# Supplementary Note: Paired Substitutions in an Antibody Fv Modelled against a Bacterial FMN-Binding Protein

The target was a pyridoxamine 5'-phosphate oxidase-related, FMN-binding protein from bacteria; the sequence used may be one domain of it.

Target sequence: MNEVFSILQQNPVVGFATVDEHGNPQARAFQVMLIEDGKIYFCTGSGKCVYQQIQTHPYVAFTVTSPQYVSVRVEGTTQFVDDLALKERILEKNPTVKAIYQSADNPVFKIFYLEHGKAEIFDLSTLPPKRQNFTF

Starting antibody Fv, heavy then light chain: VH: QVQLQQPGTELVNPGASLKMSCKTSGYTFTSFFIHWVKQTPGQGLEWIGAILAKNGETSYSQKFKGKATLTTDTSSSTAYMQLSSLTSEDSAVYYCARAYYPSFLYWGQGTSVTVSS VL: QIVLTQSPSSLAVSVGEKVTLSCKSSQSLFTPIESDIGLAWYQQKSGRSPKLLLHWASERASGVPDRFTGSGSGTDFTLTISSVKAEDLAVYYCQQNLELPATFGGGTKLEIK

Co-folded model of the target and the binder:
Amino acid sequence: MNEVFSILQQNPVVGFATVDEHGNPQARAFQVMLIEDGKIYFCTGSGKCVYQQIQTHPYVAFTVTSPQYVSVRVEGTTQFVDDLALKERILEKNPTVKAIYQSADNPVFKIFYLEHGKAEIFDLSTLPPKRQNFTF
Amino acid sequence: QVQLQQPGTELVNPGASLKMSCKTSGYTFTSFFIHWVKQTPGQGLEWIGAILAKNGETSYSQKFKGKATLTTDTSSSTAYMQLSSLTSEDSAVYYCARAYYPSFLYWGQGTSVTVSS
Amino acid sequence: QIVLTQSPSSLAVSVGEKVTLSCKSSQSLFTPIESDIGLAWYQQKSGRSPKLLLHWASERASGVPDRFTGSGSGTDFTLTISSVKAEDLAVYYCQQNLELPATFGGGTKLEIK
């Protein structure tokens, strides 16, 4: 899993997939906010459609491919957490998140993470190509 | 219900200072920045700066550094802006606003400031 | 800082006509944090404070009639009023809210013939 985390830290903008109320796939770019204690953190706002989608269907998937053609795929169950100190660290590290949500006390500012699931690395940057699978 | 209340008009002399208020209600005052916006006919809307009551954190537009000073009084849920060394160029309507994620959903009615000779 | 350019500076239309207002940004207003577009639209009637119409480029604020729609991505944005009413006489401003200082467009004055 440390190799997965390293790739995500270097390529934090991922394609993030959810399921809507009709069972249809939805996807958009999301940015990894923080990786800590085996948890991959994201943020969202409680007024957004994606927040409701995750609340209703917490099993999600995301992917990123680096410029060197190293791909990571992750899927798993999300959990929301109300941790003021963690929100403050995210705001400190990301000026755009700070501009949007402004303070950690903002009731619409939500953070969630994946801790358990499946991951895959597909590395086309080497000969031969490498494929690694993880359960975490 | 969220409300921001500002005094309606201020007439002031050149060279003076003016401290204007923005009294808030209907939300947790410490949880949000209060933003300040200047409006003139020739320059439209200009962001001045913002203050977070929780810790006094401020951010200022470069144009207004040294002109505007933002403060709060948590006990009265009131934000203040002081304008120093007033000139006719400071004659404008000044709004306080509170963002809601992150757009300015809540606005005061504005304080019309006239700097006379 | 991010500069917003609105056009036209003013226009006059009849009640019932469709109106399209333009806002162009000096930089992309897209952020990948949650795939947001950091553009808001405000309506300001004479003697009144600004009123939020749209945020995230296209999402109507509570109580805003559905004749107001927003579109665009990247740097080019439009506000459309599908059938203008007399009460829509106002100045319309766009605003970016992705970074500080927050910046506004110069405004478009909408007059009713």
């Amino acid at each position: 899993m440390n190799e997965v985390f390293s790739i995500l830290q270097q390529n934090p903008v991922v394609g993030f997939a959810t399921v809507d109320e009709h069972g249809n796939p939805q996807a958009r770019a999301f940015q990894v906010m923080l990786i800590e204690d085996g948890k991959i953190y994201f943020c969202t706002g409680s007024g957004k459609c994606v927040y409701q989608q995750i609340q209703t269907h917490p099993y999600v998937a995301f992917t990123v491919t680096s410029p060197q053609y190293v791909s990571v795929r992750v899927e798993g169950t999300t959990q929301f957490v109300d941790d003021l100190a963690l929100k403050e660290r995210i705001l400190e590290k990301n000026p755009t998140v700070k501009a949007i949500y402004q303070s950690a006390d903002n009731p619409v500012f939500k953070i969630f993470y994946l801790e358990h699931g499946k991951a895959e690395i597909f590395d086309l940057s080497t000969l031969p190509p490498k494929r690694q699978n993880f359960t975490f | 219900q969220v409300q921001l209340q500002q005094p309606g008009t201020e007439l002031v002399n050149p060279g003076a200072s003016l401290k204007m208020s923005c009294k808030t209600s209907g939300y947790t005052f410490t949880s949000f920045f209060i933003h300040w916006v200047k409006q003139t006919p020739g320059q439209g809307l200009e962001w001045i700066g913002a203050i977070l009551a929780k810790n006094g954190e401020t951010s200022y537009s470069q144009k207004f550094k040294g002109k505007a000073t933002l403060t709060t009084d948590t006990s009265s849920s009131t934000a203040y802006m002081q304008l120093s060394s007033l000139t006719s160029e400071d004659s404008a309507v000044y709004y306080c606003a509170r963002a809601y994620y992150p757009s300015f959903l809540y606005w005061g009615q504005g304080t019309s400031v006239t700097v006379s000779s | 800082q991010i500069v917003l350019t609105q056009s036209p500076s003013s226009l006059a239309v009849s009640v019932g006509e469709k109106v399209t207002l333009s806002c162009k940004s000096s930089q992309s207003l897209f952020t990948p944090i949650e795939s947001d577009i950091g553009l808001a639209w405000y309506q300001q009637k004479s003697g009144r404070s600004p009123k939020l119409l749209l945020h995230w480029a296209s999402e109507r604020a509570s109580g805003v009639p559905d004749r107001f729609t927003g579109s665009g991505s990247g740097t080019d944005f439009t506000l459309t009023i599908s059938s203008v009413k007399a009460e829509d006489l106002a100045v319309y401003y766009c605003q970016q809210n992705l970074e500080l200082p927050a910046t506004f467009g110069g405004g478009t004055k909408l007059e009713i013939k």

Every structure and every binding outcome below was computed, and none was measured. Residues are numbered sequentially along each chain as shown, not by an antibody numbering scheme.

## Design 1: heavy Y101L with light S35N

Heavy Y101, in CDR-H3, packed on target G45, K48, I100, Y101 and V108 and hydrogen-bonded to K48 and Y101. Light S35, in CDR-L1, packed on target R28, paired backbone to backbone with A29, and also reached the A29 backbone through its side chain. The substitutions were leucine for the tyrosine and asparagine for the serine.

Binding with Y101L and S35N was predicted to worsen greatly, so the starting design remained the running best. Heavy L101 kept only target Y101 and V108, while light N35 kept R28 but lost A29. Leucine has neither an aromatic ring nor a polar group, which probably cost the contacts around K48.

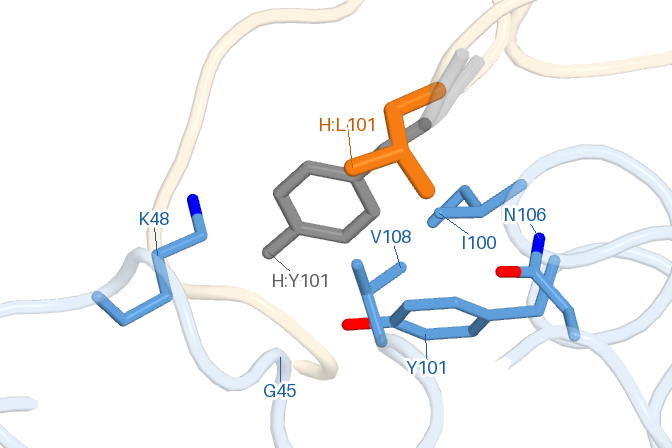
Heavy Y101L, with the old side chain in gray, the new one in orange and target residues including K48, I100, Y101 and V108 in blue. Here and below, any dashes link polar atoms that lie close in one sampled model; the text goes by what most predictions agree on, which may be fewer bonds.

## Design 2: light S35D with light L98Y

Light S35 was substituted again, this time with aspartate, which adds a negative charge beside target R28 and A29. Light L98, in CDR-L3, made only slight contact with target T96 and A99, and was replaced by the larger, polar-tipped tyrosine.

Once S35D and L98Y were in the sequence, predicted affinity was far lower, and neither was kept. The model did not place either new side chain reliably. An acid near R28 might have seemed favorable on charge alone, so the contacts do not explain the result.

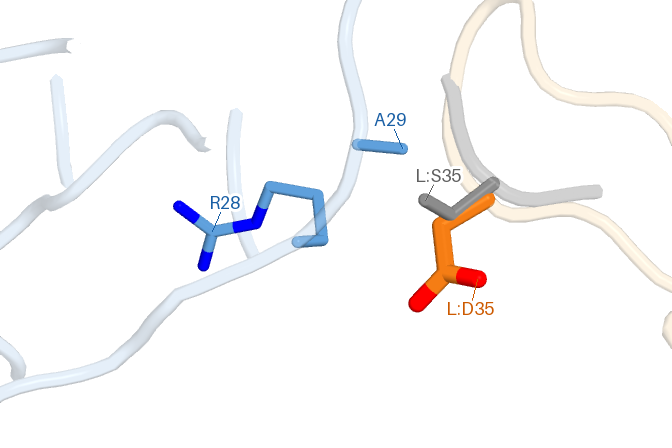
Light S35D beside target R28 and A29.

## Design 3: heavy K54I with light E34M

Heavy K54, in CDR-H2, formed salt bridges with target E88 and D105. Light E34, in CDR-L1, formed one with target K48, hydrogen-bonded to T44, Y101 and the G45 backbone, and packed on F30, C43, T44 and K48. Both charged residues were exchanged for uncharged, hydrophobic ones.

With K54I and E34M, the modelled hold of the binder on the target loosened greatly, and the running best was unchanged. Neither new residue had a dependable position. The likely reason is charge: isoleucine cannot pair with E88 and D105, nor methionine with K48.

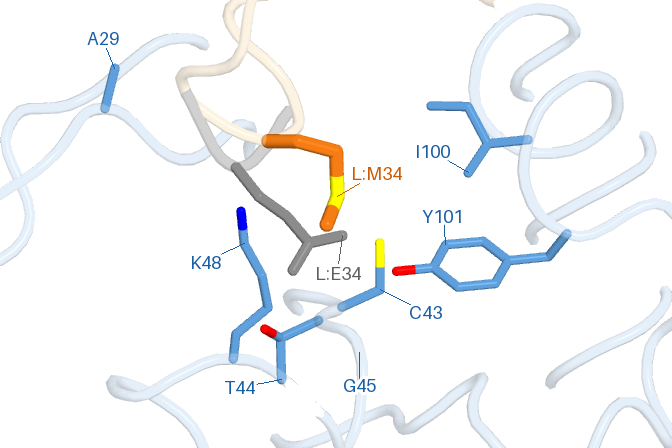
Light E34M among target residues including C43, T44, K48 and Y101.

## Design 4: heavy F32P with light E34W

Heavy F32, in CDR-H1, packed on target P107, and proline took its place. At light 34, with the contacts just described, the glutamate gave way to tryptophan, a large aromatic residue without charge.

The computed binding call for F32P and E34W against the target was a large loss, and both were dropped. Neither residue could be placed with confidence. Tryptophan, like methionine, offers no charge to target K48, which may have contributed.

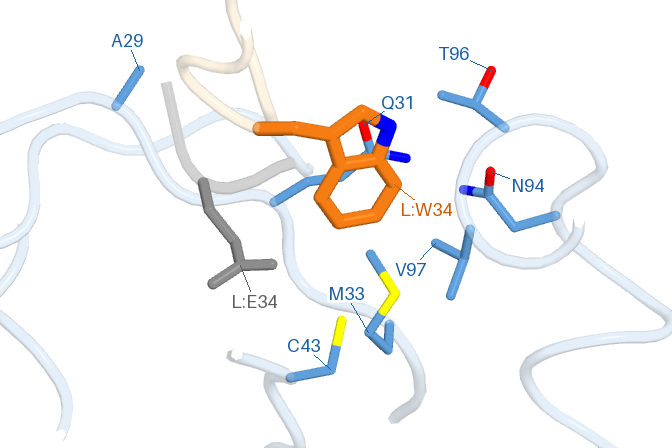
Light E34W, laid onto the earlier design's pose, with target residues including F30's neighbors A29 and Q31 and also C43 and T96.

## Design 5: light F30L with light S35I

Light F30, in CDR-L1, only grazed target A29, and was changed to leucine. Light S35, with its contacts to target R28 and A29, became isoleucine, which is bulkier and has no polar side-chain group.

Binding of the antibody to the target, given F30L and S35I, was predicted to drop sharply, and the starting design stayed in place. The new residues had no trustworthy pose. Isoleucine cannot reproduce the serine side chain's hydrogen bond to the A29 backbone, a plausible part of the loss.

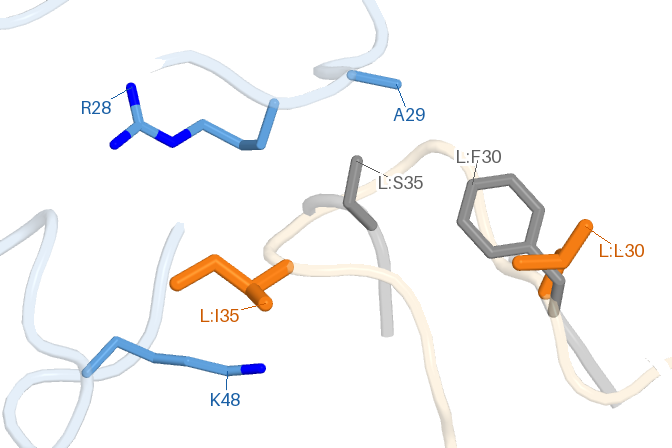
Light S35I and light F30L near target R28, A29 and K48.

## Design 6: heavy F32Y with light G38L

Heavy F32, packed on target P107, was replaced by tyrosine, which keeps the ring and adds a hydroxyl. Light G38, in CDR-L1, had no steady contact with the target, and was replaced by leucine.

Binding with F32Y and G38L was predicted to improve, and both substitutions were carried forward in a new running best. Heavy Y32 touched target N106 and P107 only lightly, whereas light L38 packed on I100. Light E34 no longer packed on K48, though their salt bridge remained, and light W56 lost I100. The new hydrophobic contact of L38 is a reasonable explanation, but the pair was not separated.

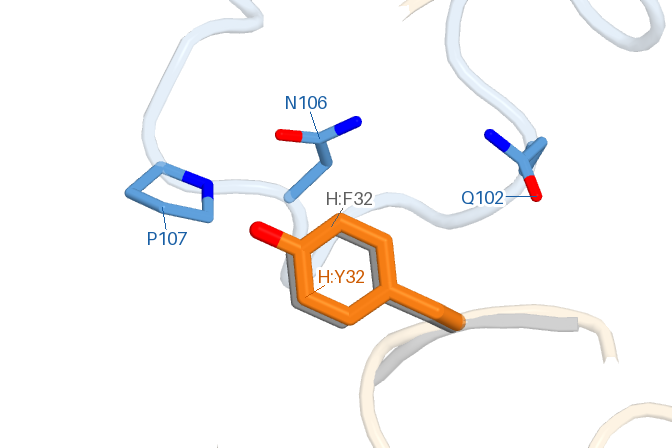
Heavy F32Y beside target Q102, N106 and P107.

## Design 7: heavy F33H with light P32K

Heavy F33, in CDR-H1, packed on target K98 and Q102 and hydrogen-bonded to Q102 through its backbone. Light P32, in CDR-L1, packed on target V13 and paired backbone to backbone with Q31. Histidine and lysine, respectively, were substituted.

Once F33H and P32K were in the sequence, predicted affinity was far lower, and the running best did not change. Heavy H33 kept only its packing on Q102, and light K32 only that on V13. Light I33 next door also lost its packing on Q31 and M33. The loss of backbone pairing at Q31 probably mattered, along with the smaller ring at heavy 33.

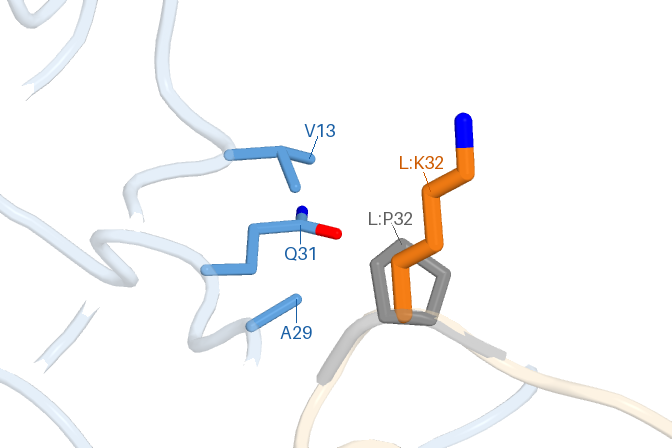
Light P32K near target V13, A29 and Q31.

## Design 8: heavy Y32R with heavy P102L

Heavy Y32, lightly touching target N106 and P107, was changed to arginine. Heavy P102, in CDR-H3, packed on target I100, and was changed to leucine.

With Y32R and P102L, the modelled hold of the binder on the target loosened, and neither was retained. Yet heavy R32 hydrogen-bonded to N106, and heavy L102 packed on both A99 and I100. Heavy L52 lost its packing on S103, but the contacts as a whole do not account for the outcome.

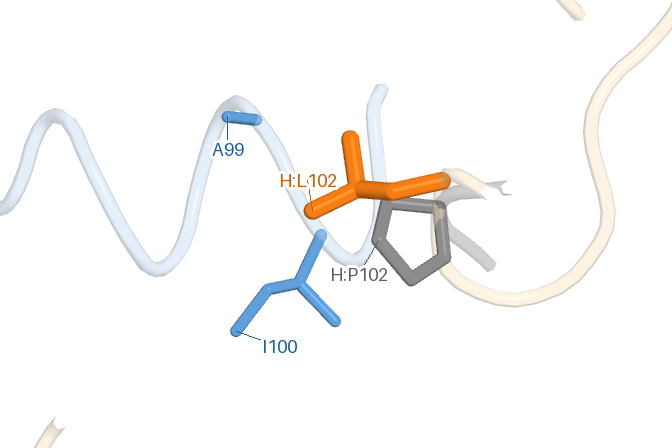
Heavy P102L against target A99 and I100.

## Design 9: light P32V with light L38S

Light P32, packed on target V13 and paired with the Q31 backbone, was replaced by valine. Light L38, packed on target I100, was replaced by serine, which is smaller and polar.

The computed binding call for P32V and L38S against the target was a large loss, and the running best stood. Neither side chain was placed reliably. Serine is poorly suited to cover hydrophobic I100, which may explain some of the effect.

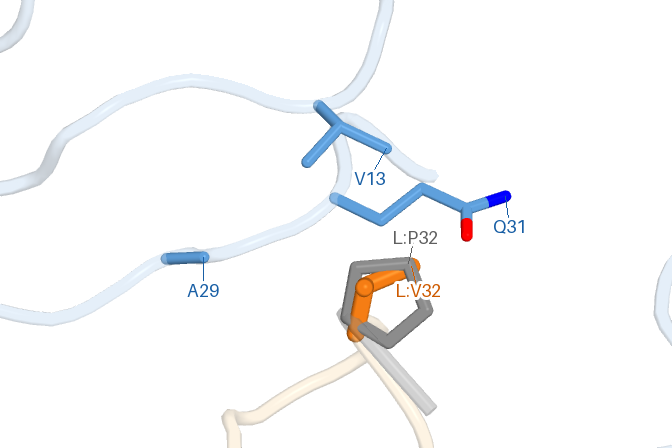
Light P32V near target V13, A29 and Q31.

## Design 10: light I33V with light E34I

Light I33, in CDR-L1, paired backbone to backbone with target Q31 and packed on Q31, M33, T96 and V97. Valine, shorter by one carbon, replaced it. Light E34, still bridged to target K48 and hydrogen-bonded to T44, Y101 and the G45 backbone, became isoleucine.

Binding of the antibody to the target, given I33V and E34I, was predicted to drop sharply, and both were discarded. Light V33 still packed on M33, T96 and V97 but lost Q31. Light I34 packed on I100 and Y101 instead of making the former polar contacts. Loss of the charge facing K48 is again a likely cause.

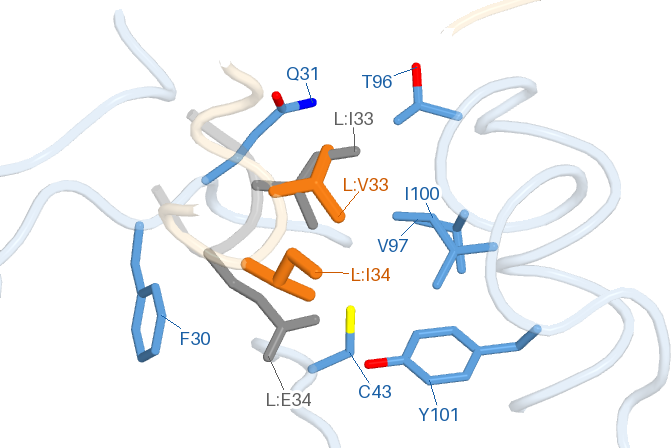
Light I33V and light E34I among target residues including Q31, T96, V97 and Y101.

## Design 11: heavy P102K with light I33F

Heavy P102, packed on target I100, was changed to lysine. Light I33, with its backbone pairing to target Q31 and packing on M33, T96 and V97, was changed to phenylalanine.

Binding with P102K and I33F was predicted to worsen greatly, leaving the running best as it was. Heavy K102 packed on A99 and I100. Light F33 packed on more residues than isoleucine had, adding C43, I100 and Y101, but lost the pairing with Q31. Elsewhere, heavy K54 lost its salt bridge with D105 and heavy F33 its packing on K98. The larger ring may have displaced neighboring contacts.

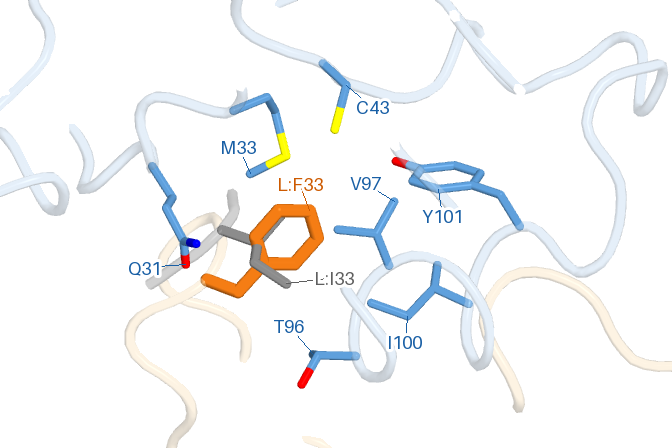
Light I33F among target residues including M33, C43, V97 and I100.

## Design 12: light P32Q with light S35Y

Light P32, at target V13 and Q31, was replaced by glutamine, which is longer and polar. Light S35, at target R28 and A29, was replaced by tyrosine, which is far larger.

Once P32Q and S35Y were in the sequence, predicted affinity was far lower, and neither was kept. The model gave no dependable position for either. Tyrosine's bulk may not fit where serine sat close to A29.

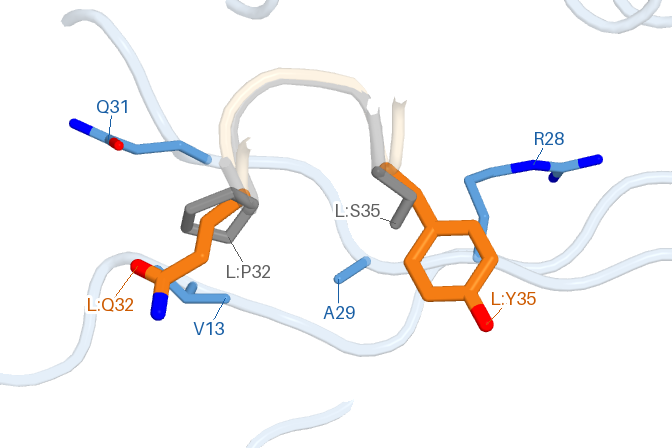
Light P32Q and light S35Y near target V13, R28, A29 and Q31.

## Design 13: heavy P102S with light E99K

Heavy P102, packed on target I100, was replaced by serine, which is small and polar. Light E99, in CDR-L3, had no steady target contact, and its negative charge was exchanged for the positive charge of lysine.

With P102S and E99K, the modelled hold of the binder on the target tightened, and both entered the running best. Heavy S102 still packed on I100 and gained a backbone-to-backbone hydrogen bond with it. Heavy Y101 gained hydrogen bonds to the G47 backbone and, through its own backbone, to Q102. Light K99 still had no steady contact. The added hydrogen bonds in CDR-H3 probably helped, although a contribution from E99K cannot be excluded.

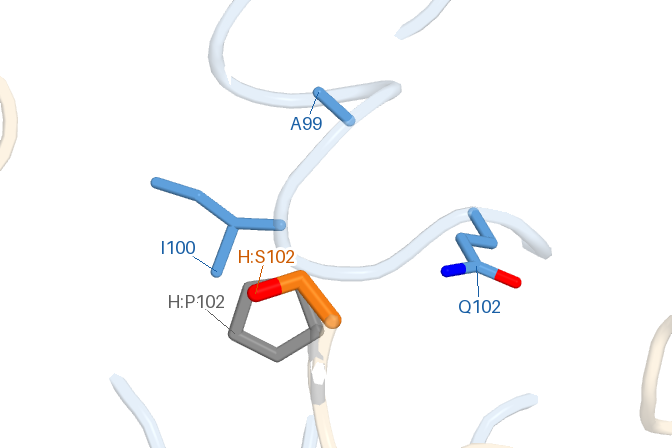
Heavy P102S beside target A99, I100 and Q102.

## Design 14: heavy Y32I with light E34N

Heavy Y32, now packed on target P107, was changed to isoleucine. Light E34, which bridged to target K48, hydrogen-bonded to T44 and Y101, and packed on F30, C43, T44 and K48, was changed to asparagine, polar but neutral.

The computed binding call for Y32I and E34N against the target was a loss, and the running best was retained. Heavy I32 packed on N106, while light N34 kept only F30. Heavy S102 also lost its backbone pairing with I100. Asparagine's lack of charge probably explains the lost salt bridge to K48.

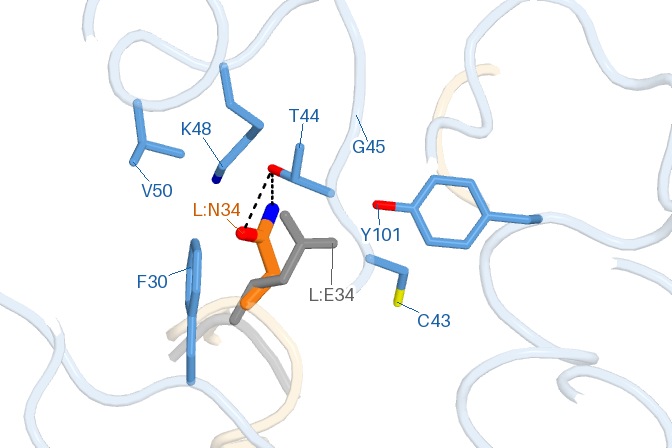
Light E34N among target residues including F30, T44, K48 and Y101.

## Design 15: light E34D with light P101L

Light E34, with the same contacts to target F30, C43, T44, K48 and Y101, was replaced by aspartate, one carbon shorter but also negatively charged. Light P101, in CDR-L3, had no steady target contact, and was replaced by leucine.

Binding of the antibody to the target, given E34D and P101L, was predicted to rise, and both were adopted. Light D34 kept the salt bridge with K48, the hydrogen bond to T44 and packing on F30, T44 and K48, and gained a backbone hydrogen bond to K48. It lost C43 and Y101. Light L101 still touched nothing steadily. Retained charge probably let D34 succeed where neutral residues had not, though P101L was not tested apart.

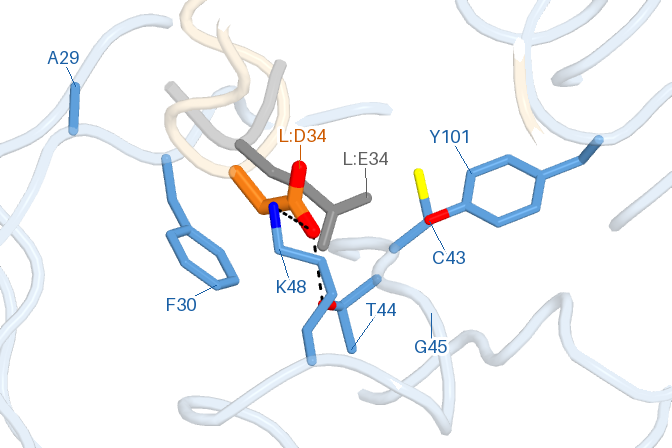
Light E34D among target residues including F30, T44, K48 and Y101.

## Overall best design

The design carrying heavy F32Y and P102S with light E34D, G38L, E99K and P101L was the overall best, and its binding was predicted to be far better than that of the starting antibody.

Final antibody Fv, heavy then light chain: VH: QVQLQQPGTELVNPGASLKMSCKTSGYTFTSYFIHWVKQTPGQGLEWIGAILAKNGETSYSQKFKGKATLTTDTSSSTAYMQLSSLTSEDSAVYYCARAYYSSFLYWGQGTSVTVSS VL: QIVLTQSPSSLAVSVGEKVTLSCKSSQSLFTPIDSDILLAWYQQKSGRSPKLLLHWASERASGVPDRFTGSGSGTDFTLTISSVKAEDLAVYYCQQNLKLLATFGGGTKLEIK

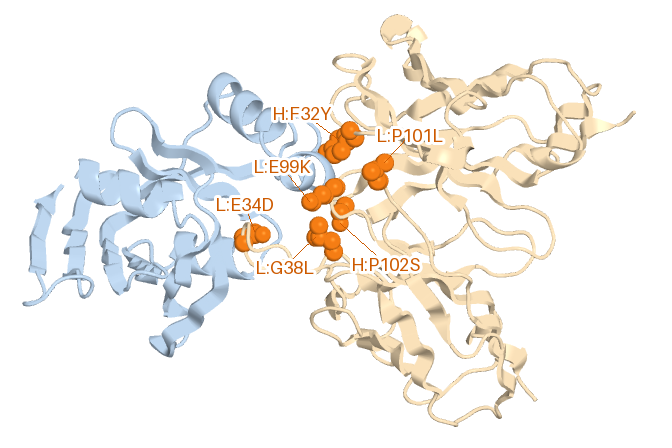
The whole final complex, with the target in pale blue, the binder in pale orange and the side chains that differ from the start as orange spheres.

## What this target wants from a binder

Because substitutions were always made in pairs, these lessons are what the predictions favor, not isolated effects.

The clearest preference was for a negative charge at light 34, facing target K48. Methionine, tryptophan, isoleucine and asparagine all accompanied losses, and aspartate accompanied a gain. Beside it, the predictions favored leaving light P32, I33 and S35 alone. These residues line target V13 to M33 and pair with the Q31 and A29 backbones, and every replacement tried there accompanied a large loss. At light 35, all four replacements were larger than serine, so a small side chain appears safest.

Around target I100, the predictions favored a hydrophobic residue at light 38 and a small, polar one at heavy 102, where leucine and lysine fared worse than serine. At heavy 101, an aromatic residue that can also hydrogen-bond is the better choice, and at heavy 33, phenylalanine over histidine. At heavy 32, tyrosine was favored, while proline, arginine and isoleucine came with losses.

A positive charge at heavy 54 suits target E88 and D105. Heavy E57 and light D36, which bridge to target K98 and K48, were never varied, but the same charge logic argues for keeping them. What to avoid, above all, is giving up a charge that faces an opposite one, or disturbing the backbone pairing of CDR-L1 for the sake of more side-chain contact.